User: The target is a protein containing a kinase domain. Its sequence, possibly just one domain: MDFLSKGIILNGKYKILNYVAKSDFSNIYMCEDRQGEKVIIKECYPSEIVMRNSKEVFTEKYKKDFENLKECFWKEKCILEKFLKKSKRRKRKFVDDVVKLVDFFSENGTNYIVTEYFCGVTLKKYILENRIKNGKVRINHILEIFFKIAEVVYKIHKKGIIHCDLKPSNILIDIRGNIRIIDFGASLKKKEKVEFVKVSDGYSPIEIYSEKVEIDERTDVYSLAALLYFMLCGVKVDGAIKRFYKAELEFDREIILGFEKIEKFKEVEEVIKKGLEFDRQKRFGSVREMIEKLRKIFMQS

The starting 70-residue minibinder: DDDDEEIEEKVDKLAEIISELFDKKEKRGYIIKSIFNTLFEALEDLADEFPDNEKLAKLMERFREFKKNN

A model of the two together, with the target as the first chain:
């Protein structure tokens, strides 16, 4: 099996309750600690290059690539640590709304990241089930959630981190409307270059496809604009390559019916289009700039 | 005109980016299938839209050969 069985103990203290998910580079487990509190454990498991013998993760052909990917897990852990330091000193309980690092360890020939369990659903599931009420898009509700997300991303950027993989499945929301941004595996420091291309079609701008381009905040601006489109329309935009030569965005009648004035709808559409500009020089320069533009649309009533 | 030249230049740059990514995966001897499928579909659409672009045509041939062998 490519993943560890229920009941296995990791780091002498985390018992696997069940397998949660797989990505290209990881297995994700729900576990409980010694006190019975739930945690999420991400195991470095690049499935195209490693195999498992009993618990041991190994490769014969791709040893250097596996070591580099394990180092990426260490880098992700270091990024998550940056969000903890301010929380402890200021004793703020909701400062970043980023999943909190609990532990990091090496075992079974690989690396593991332990994070808090957040009892919620993905934003993808939430939006698909909740964006429409009484035949109309819940525009004010959607914008409230979007502003919460965008403000967290702005705080991430102020710490010099670019997320690089913002999408509905990387954001959790609970029944009270609290959010958590998860999966910093693609994250970079500002002005770093991509080392391993990771593309989420419809949410990744064109610069993510190249290992030659320095990354900045405008990569996440693109992803947030794509996110807002999904939250309003219930479908993702076409990928960046296709949008280069067929860059039409369609907004359905249900969105239009949710605006009392057509001019507000057109202004929101223009914000989304600017955030999705192929050339990042034509996008908003920051998440803050995009947020301020959106807020002005609804303050002019 | 100037818009047509700008578009062709951008298409060439896209083809180079895709080719570079594919070259790295070939040298390593593995490709993540989800990324390959996404790129292949996008490349098909792009090659249909710009059938005279030689870089796209060569890249399209490489993708088809890889798909046939896997």
């Amino acid at each position: 099996m490519d993943f560890l069985s229920k009941g296995i103990i990791l780091n002498g203290k985390y018992k696997i309750l069940n397998y949660v998910a797989k990505s290209d580079f990881s297995n994700i487990y729900m576990c409980e600690d010694r006190q019975g509190e739930k945690v999420i454990i991400k195991e470095c498991y690049p499935s195209e290059i490693v195999m498992r013998n009993s618990k041991e993760v190994f490769t014969e052909k791709y040893k250097k690539d596996f070591e580099n990917l394990k180092e990426c897990f260490w880098k992700e852990k270091c990024i998550l640590e940056k969000f903890l330091k301010k929380s402890k000193r200021r004793k703020r309980k909701f400062v970043d709304d980023v999943v909190k690092l609990v532990d990091f360890f090496s075992e079974n020939g690989t690396n593991y990241i332990v994070t808090e369990y957040f009892c919620g659903v993905t934003l993808k599931k939430y939006i698909l089930e909740n964006r429409i009420k009484n035949g109309k898009v819940r525009i004010n509700h959607i914008l409230e959630i979007f502003f919460k997300i965008a403000e967290v991303v702005y705080k991430i950027h102020k710490k010099g981190i670019i997320h690089c993989d913002l999408k509905p499945s990387n954001i959790l929301i609970d029944i009270r409307g609290n959010i958590r941004i998860i999966d910093f595996g693609a994250s970079l420091k500002k002005k770093e270059k991509v080392e391993f291309v990771k593309v989420s079609d419809g949410y990744s701008p064109i610069e993510i496809y190249s290992e030659k381009v320095e990354i900045d905040e405008r990569t996440d601006v693109y992803s947030l604009a794509a996110l807002l489109y999904f939250m309003l329309c219930g479908v993702k935009v076409d990928g960046a390559i296709k949008r280069f030569y067929k860059a039409e965005l369609e907004f359905d009648r249900e969105i239009i019916l949710g605006f009392e004035k057509i001019e507000k709808f057109k202004e929101v559409e223009e914000v989304i289009k600017k955030g999705l500009e192929f050339d990042r020089q034509k996008r908003f320069g920051s998440v803050r700039e995009m947020i301020e533009k959106l807020r002005k649309i609804f303050m002019q009533s | 005109d100037d818009d047509d030249e700008e578009i062709e230049e951008k298409v060439d740059k896209l083809a180079e980016i895709i080719s570079e990514l594919f070259d790295k995966k070939e040298k390593r001897g593995y490709i993540i299938k989800s990324i390959f499928n996404t790129l292949f579909e996008a490349l098909e659409d792009l090659a249909d839209e710009f059938p005279d672009n030689e870089k796209l045509a060569k890249l399209m041939e490489r993708f088809r050969e890889f798909k046939k062998n896997n």

Where does it sit?

Expert: Its two helices and connecting loop cover a site running from target D24 and F25, past the loop around V197, to I241, F244 and Y245. All structures and outcomes here are computed by scoring modelled interfaces, not measured. Each variant is built on and compared with the parent, the best design so far.

User: What happens with binder changes K13->Y, K25->N, I35->T and L43->T?

Expert: Of these, only I35 in helix 2 steadily reaches the target, grazing V197. The variant is superior by the score and becomes the parent. T35 hydrogen-bonds to the target's V197 backbone, and Y13 brushes target F278. A hydroxyl plausibly suits exposed backbone, though no change is isolated.

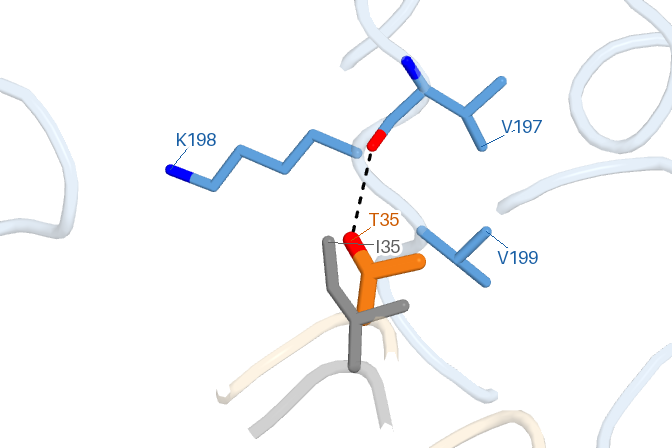
I35->T near target V197, K198 and V199, with the old side chain gray, the new orange and target residues blue. Throughout, dashed lines are the polar contacts of just the one model drawn; the text goes by what most predictions agree on, which may be fewer bonds.

User: And R28->K with K33->F?

Expert: R28 in helix 1 hydrogen-bonds to the target's E195 backbone, rests against F196 and pairs with E211, while binder K33 grazes target E48. The modelled interaction gets weaker, so the parent stays. Both replacements make only light contact. Lost arginine bonds may matter, but phenylalanine beside acidic residues could also be responsible.

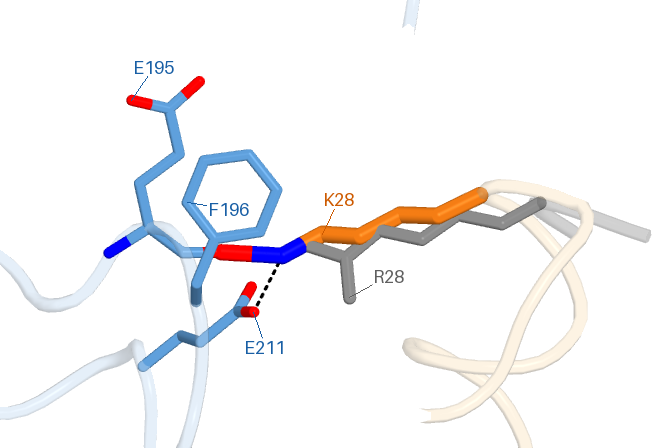
R28->K near target E195, F196 and E211.

User: What about K33->R and T35->W?

Expert: K33 skims target E48, and T35 bonds to the target's V197 backbone. The pair is predicted to be harmless, but is not kept. R33 forms a salt bridge with target E48, while W35 loses the backbone bond, so a gain may offset a loss.

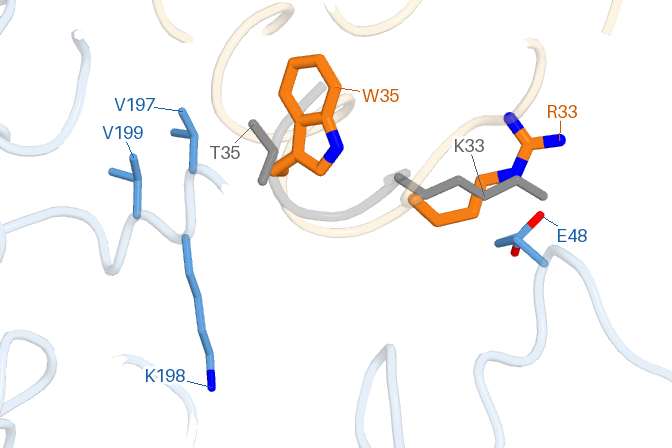
T35->W and K33->R near target E48 and V197.

User: How do I17->E and F50->Y fare?

Expert: I17 in helix 1 lies against target Y209, and F50, beyond helix 2, against target Y245. This variant is inferior by the score and is dropped. Y50 keeps its contact, while E17 trades the aromatic ring for a hydrogen bond to target S210, perhaps poor compensation for nonpolar packing.

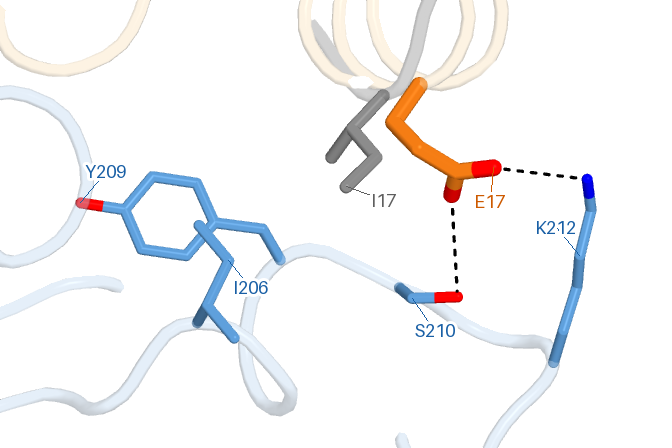
I17->E near target I206, Y209 and S210.

User: What does E20->R do?

Expert: E20 in helix 1 forms a salt bridge with target K212. The modelled interaction stays about the same, and the parent stands. R20 puts like charges close together, while binder I32 gains contact with target E48. The bridge appears dispensable.

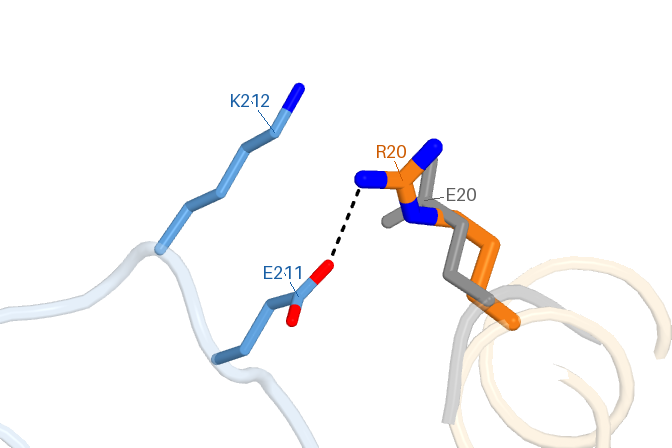
E20->R near target E211 and K212.

User: And R28->Y?

Expert: R28 engages target E195, F196 and E211. Replacing it is predicted to be harmless, though arginine stays. Y28 only brushes target Y62 and D65, and binder G29 loses its bond to Y62. Binder K24 takes over the bond to the target's E195 backbone, possibly compensating. Losing arginine is therefore not always costly.

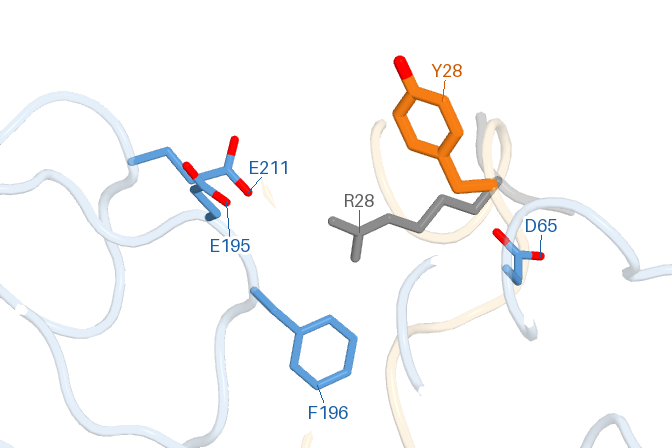
R28->Y near target D65, E195, F196 and E211.

User: What about L21->G with K24->I?

Expert: In helix 1, L21 contacts target V197 and Y209, and K24 pairs with target E211. The modelled interaction gets stronger, and both changes carry forward. G21 makes little contact, but I24 nestles against target F196, V197, S210 and E211. Binder N25 now bonds to the target's V197 backbone, and binder Y30 shifts from target Y62 to L69. Removing leucine's bulk may let the helix settle differently.

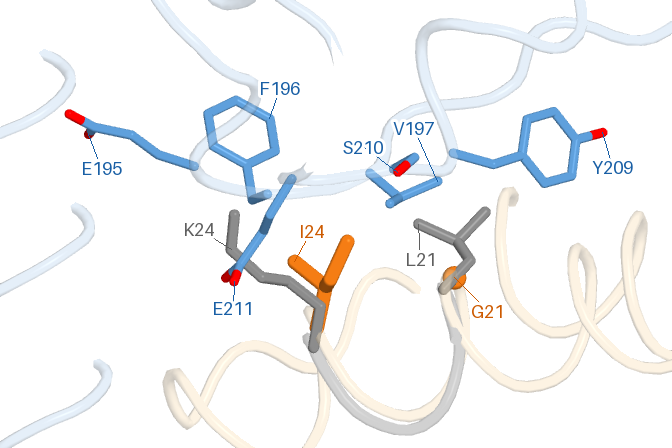
K24->I and L21->G near target F196, V197, Y209 and E211, with the old binder laid onto the new pose.

User: And I17->F with F50->L?

Expert: I17 rests on target I206 and Y209, and F50 on target Y245. The pair is predicted to be harmful and is discarded. F17 exchanges target Y209 for S210, L50 has no steady contact, and binder N25 loses its backbone bond. Crowding at 17 or lost aromatic packing at 50 could explain it.

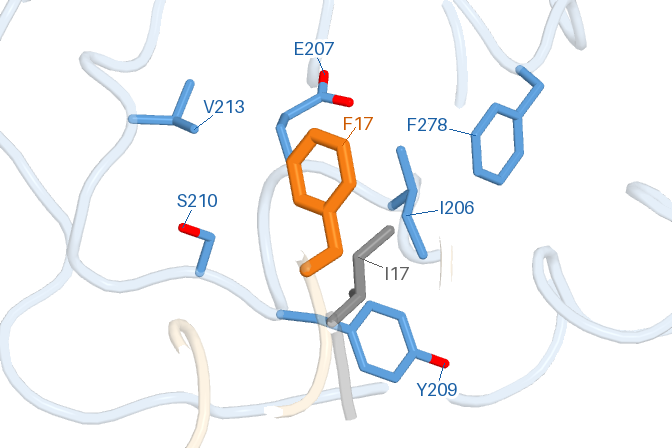
I17->F near target I206, Y209 and S210.

User: What does L46->M do?

Expert: L46 in helix 2 lies against target I241 and Y245. The change is predicted to be helpful and joins the parent. Methionine touches the same residues, so the contacts do not explain the gain, although its flexible chain may fit better.

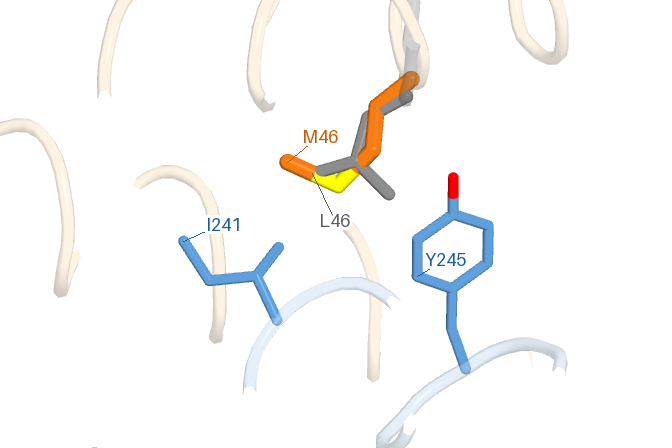
L46->M near target I241 and Y245.

User: How about I24->R, Y30->F, I32->P and T35->S?

Expert: I24 contacts target V197, S210 and E211. In the binder's loop, Y30 meets target L69, C72 and F196, and I32 meets target D24, F25, F196 and K198. T35 touches target V197 and bonds to V199's backbone. The modelled interaction gets weaker, so none is kept. R24 and S35 make backbone hydrogen bonds, but F30 leaves target L69 and C72, and P32 leaves target F196 and K198. Lost packing may outweigh the polar gains.

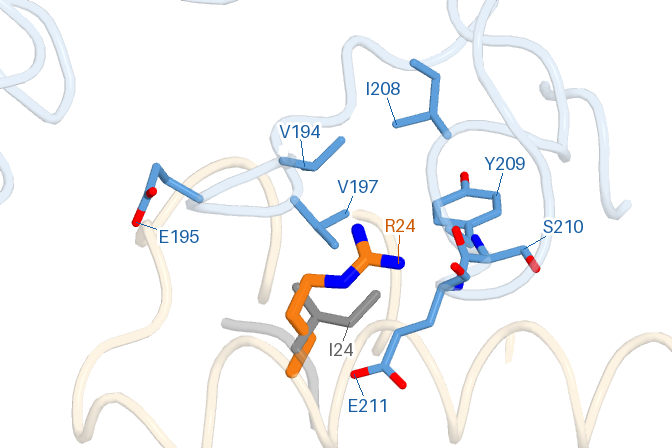
I24->R near target V194, V197, S210 and E211.

User: And I32->P with M46->L?

Expert: I32 spans target D24, F25, F196 and K198, while M46 covers target I241 and Y245. The variant is far inferior by the score and is dropped. Its placement is too uncertain to read contacts. Leucine undoes an earlier gain, and rigid proline may distort the loop.

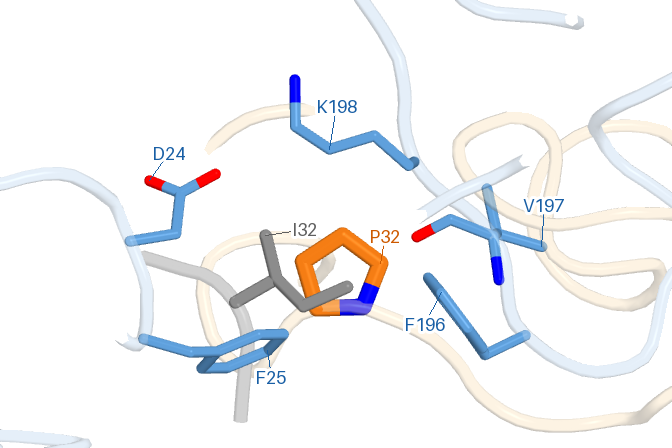
I32->P near target D24, F25, F196 and K198, with the variant laid onto the parent's pose.

User: What about Y13->I?

Expert: Y13 in helix 1 leans on target F244 and F278. The variant is level by the score, so tyrosine stays. I13 only grazes target F244, while binder K10 gains target Y245, suggesting the ring is not essential.

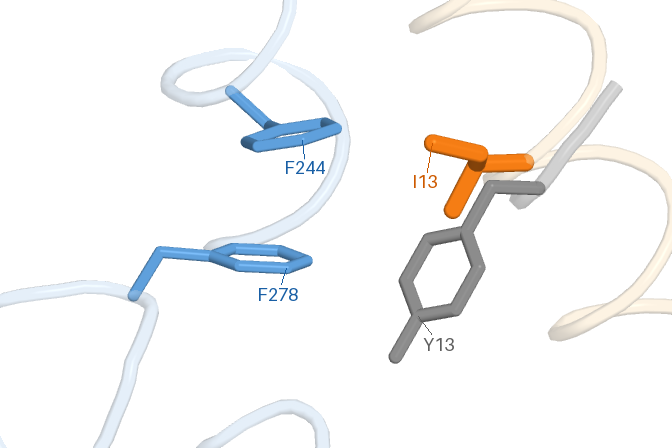
Y13->I near target F244 and F278.

User: How do I18->V and Y30->I fare?

Expert: I18 in helix 1 contacts target I241, and Y30 contacts target L69, C72 and F196. The variant is superior by the score and becomes the parent. V18 scarcely reaches its partner, I30 sits among target F25, L69 and F196, and binder K27 gains a salt bridge to target E211 as binder E20 loses its own. Isoleucine may suit that nonpolar patch, though neither change is isolated.

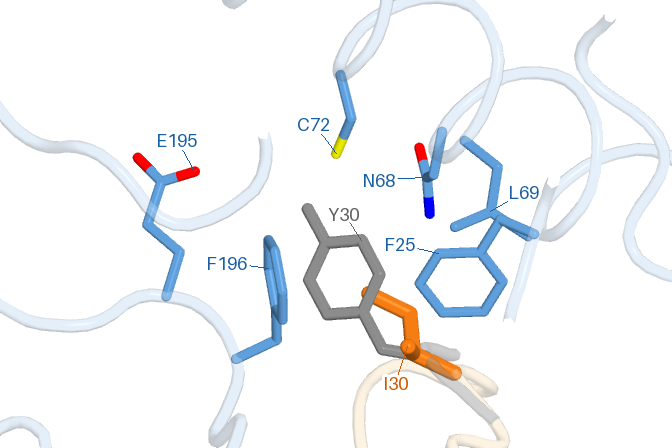
Y30->I near target F25, L69, C72 and F196.

User: And T38->H?

Expert: T38 in helix 2 rests against target V199 and D201. The change is predicted to be harmless, but is not adopted. H38 keeps those contacts and hydrogen-bonds to target Y209, perhaps only repaying the cost of shedding water.

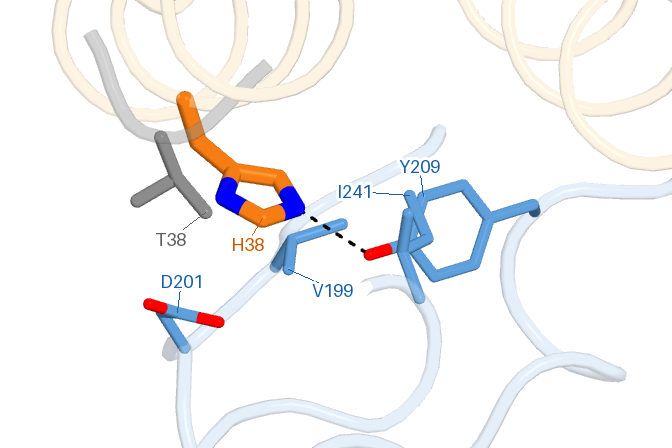
T38->H near target V199, D201 and Y209.

User: What about I17->V with V18->I?

Expert: I17 contacts target I206 and Y209, while V18 skims target I241. The modelled interaction is essentially unchanged, and the parent stays. V17 keeps its partners and I18 regains fuller contact, but binder L14 loses target F278. Both positions seem to tolerate either branched residue.

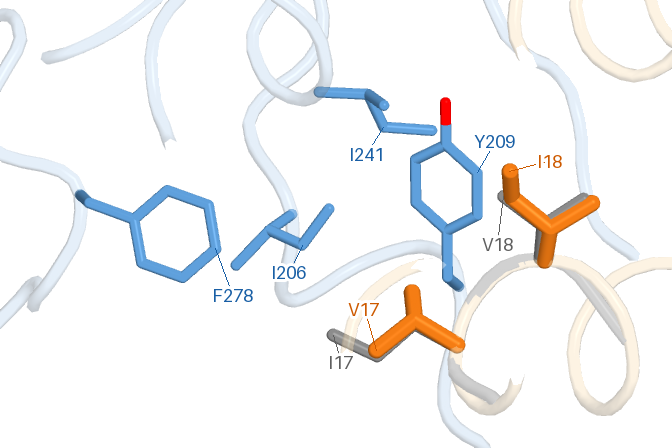
I17->V and V18->I near target I206, Y209, I241 and F278.

User: Which design is best overall?

Expert: The one carrying K13->Y, I18->V, L21->G, K24->I, K25->N, Y30->I, I35->T, L43->T and L46->M. It is far superior to the start by the score, with a confidently predicted interface.

Its sequence: DDDDEEIEEKVDYLAEIVSEGFDINEKRGIIIKSTFNTLFEATEDMADEFPDNEKLAKLMERFREFKKNN

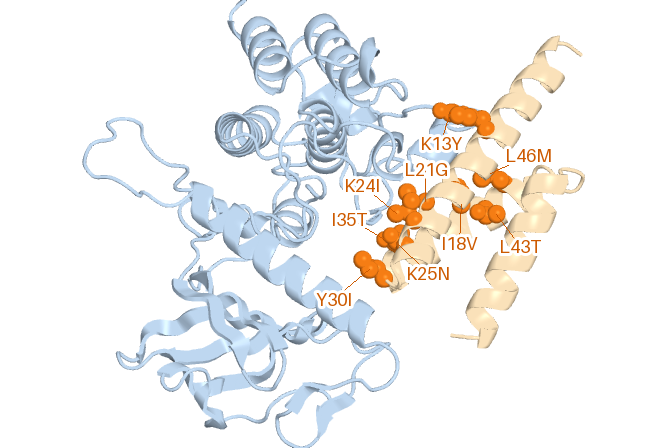
The final complex, with the target pale blue, the binder pale orange and side chains that differ from the start as orange spheres.

User: What does this target want from a binder?

Expert: The predictions favor nonpolar side chains across the site: isoleucine or valine at binder position 17 against target I206 and Y209, isoleucine at 24 (with glycine at 21) against target V197, and isoleucines at 30 and 32 against target F25 and F196. Beside target Y245, they favor methionine at 46 and perhaps phenylalanine at 50. Small polar residues at binder 25 and 35 suit the target backbone at V197 and V199. Only methionine's gain is isolated, so the rest is inferred from combinations.

The predictions disfavor variants with proline at 32, glutamate or phenylalanine at 17, or lysine at 28 together with phenylalanine at 33. An extra hydrogen bond or salt bridge brings no dependable predicted gain, especially when it costs packing.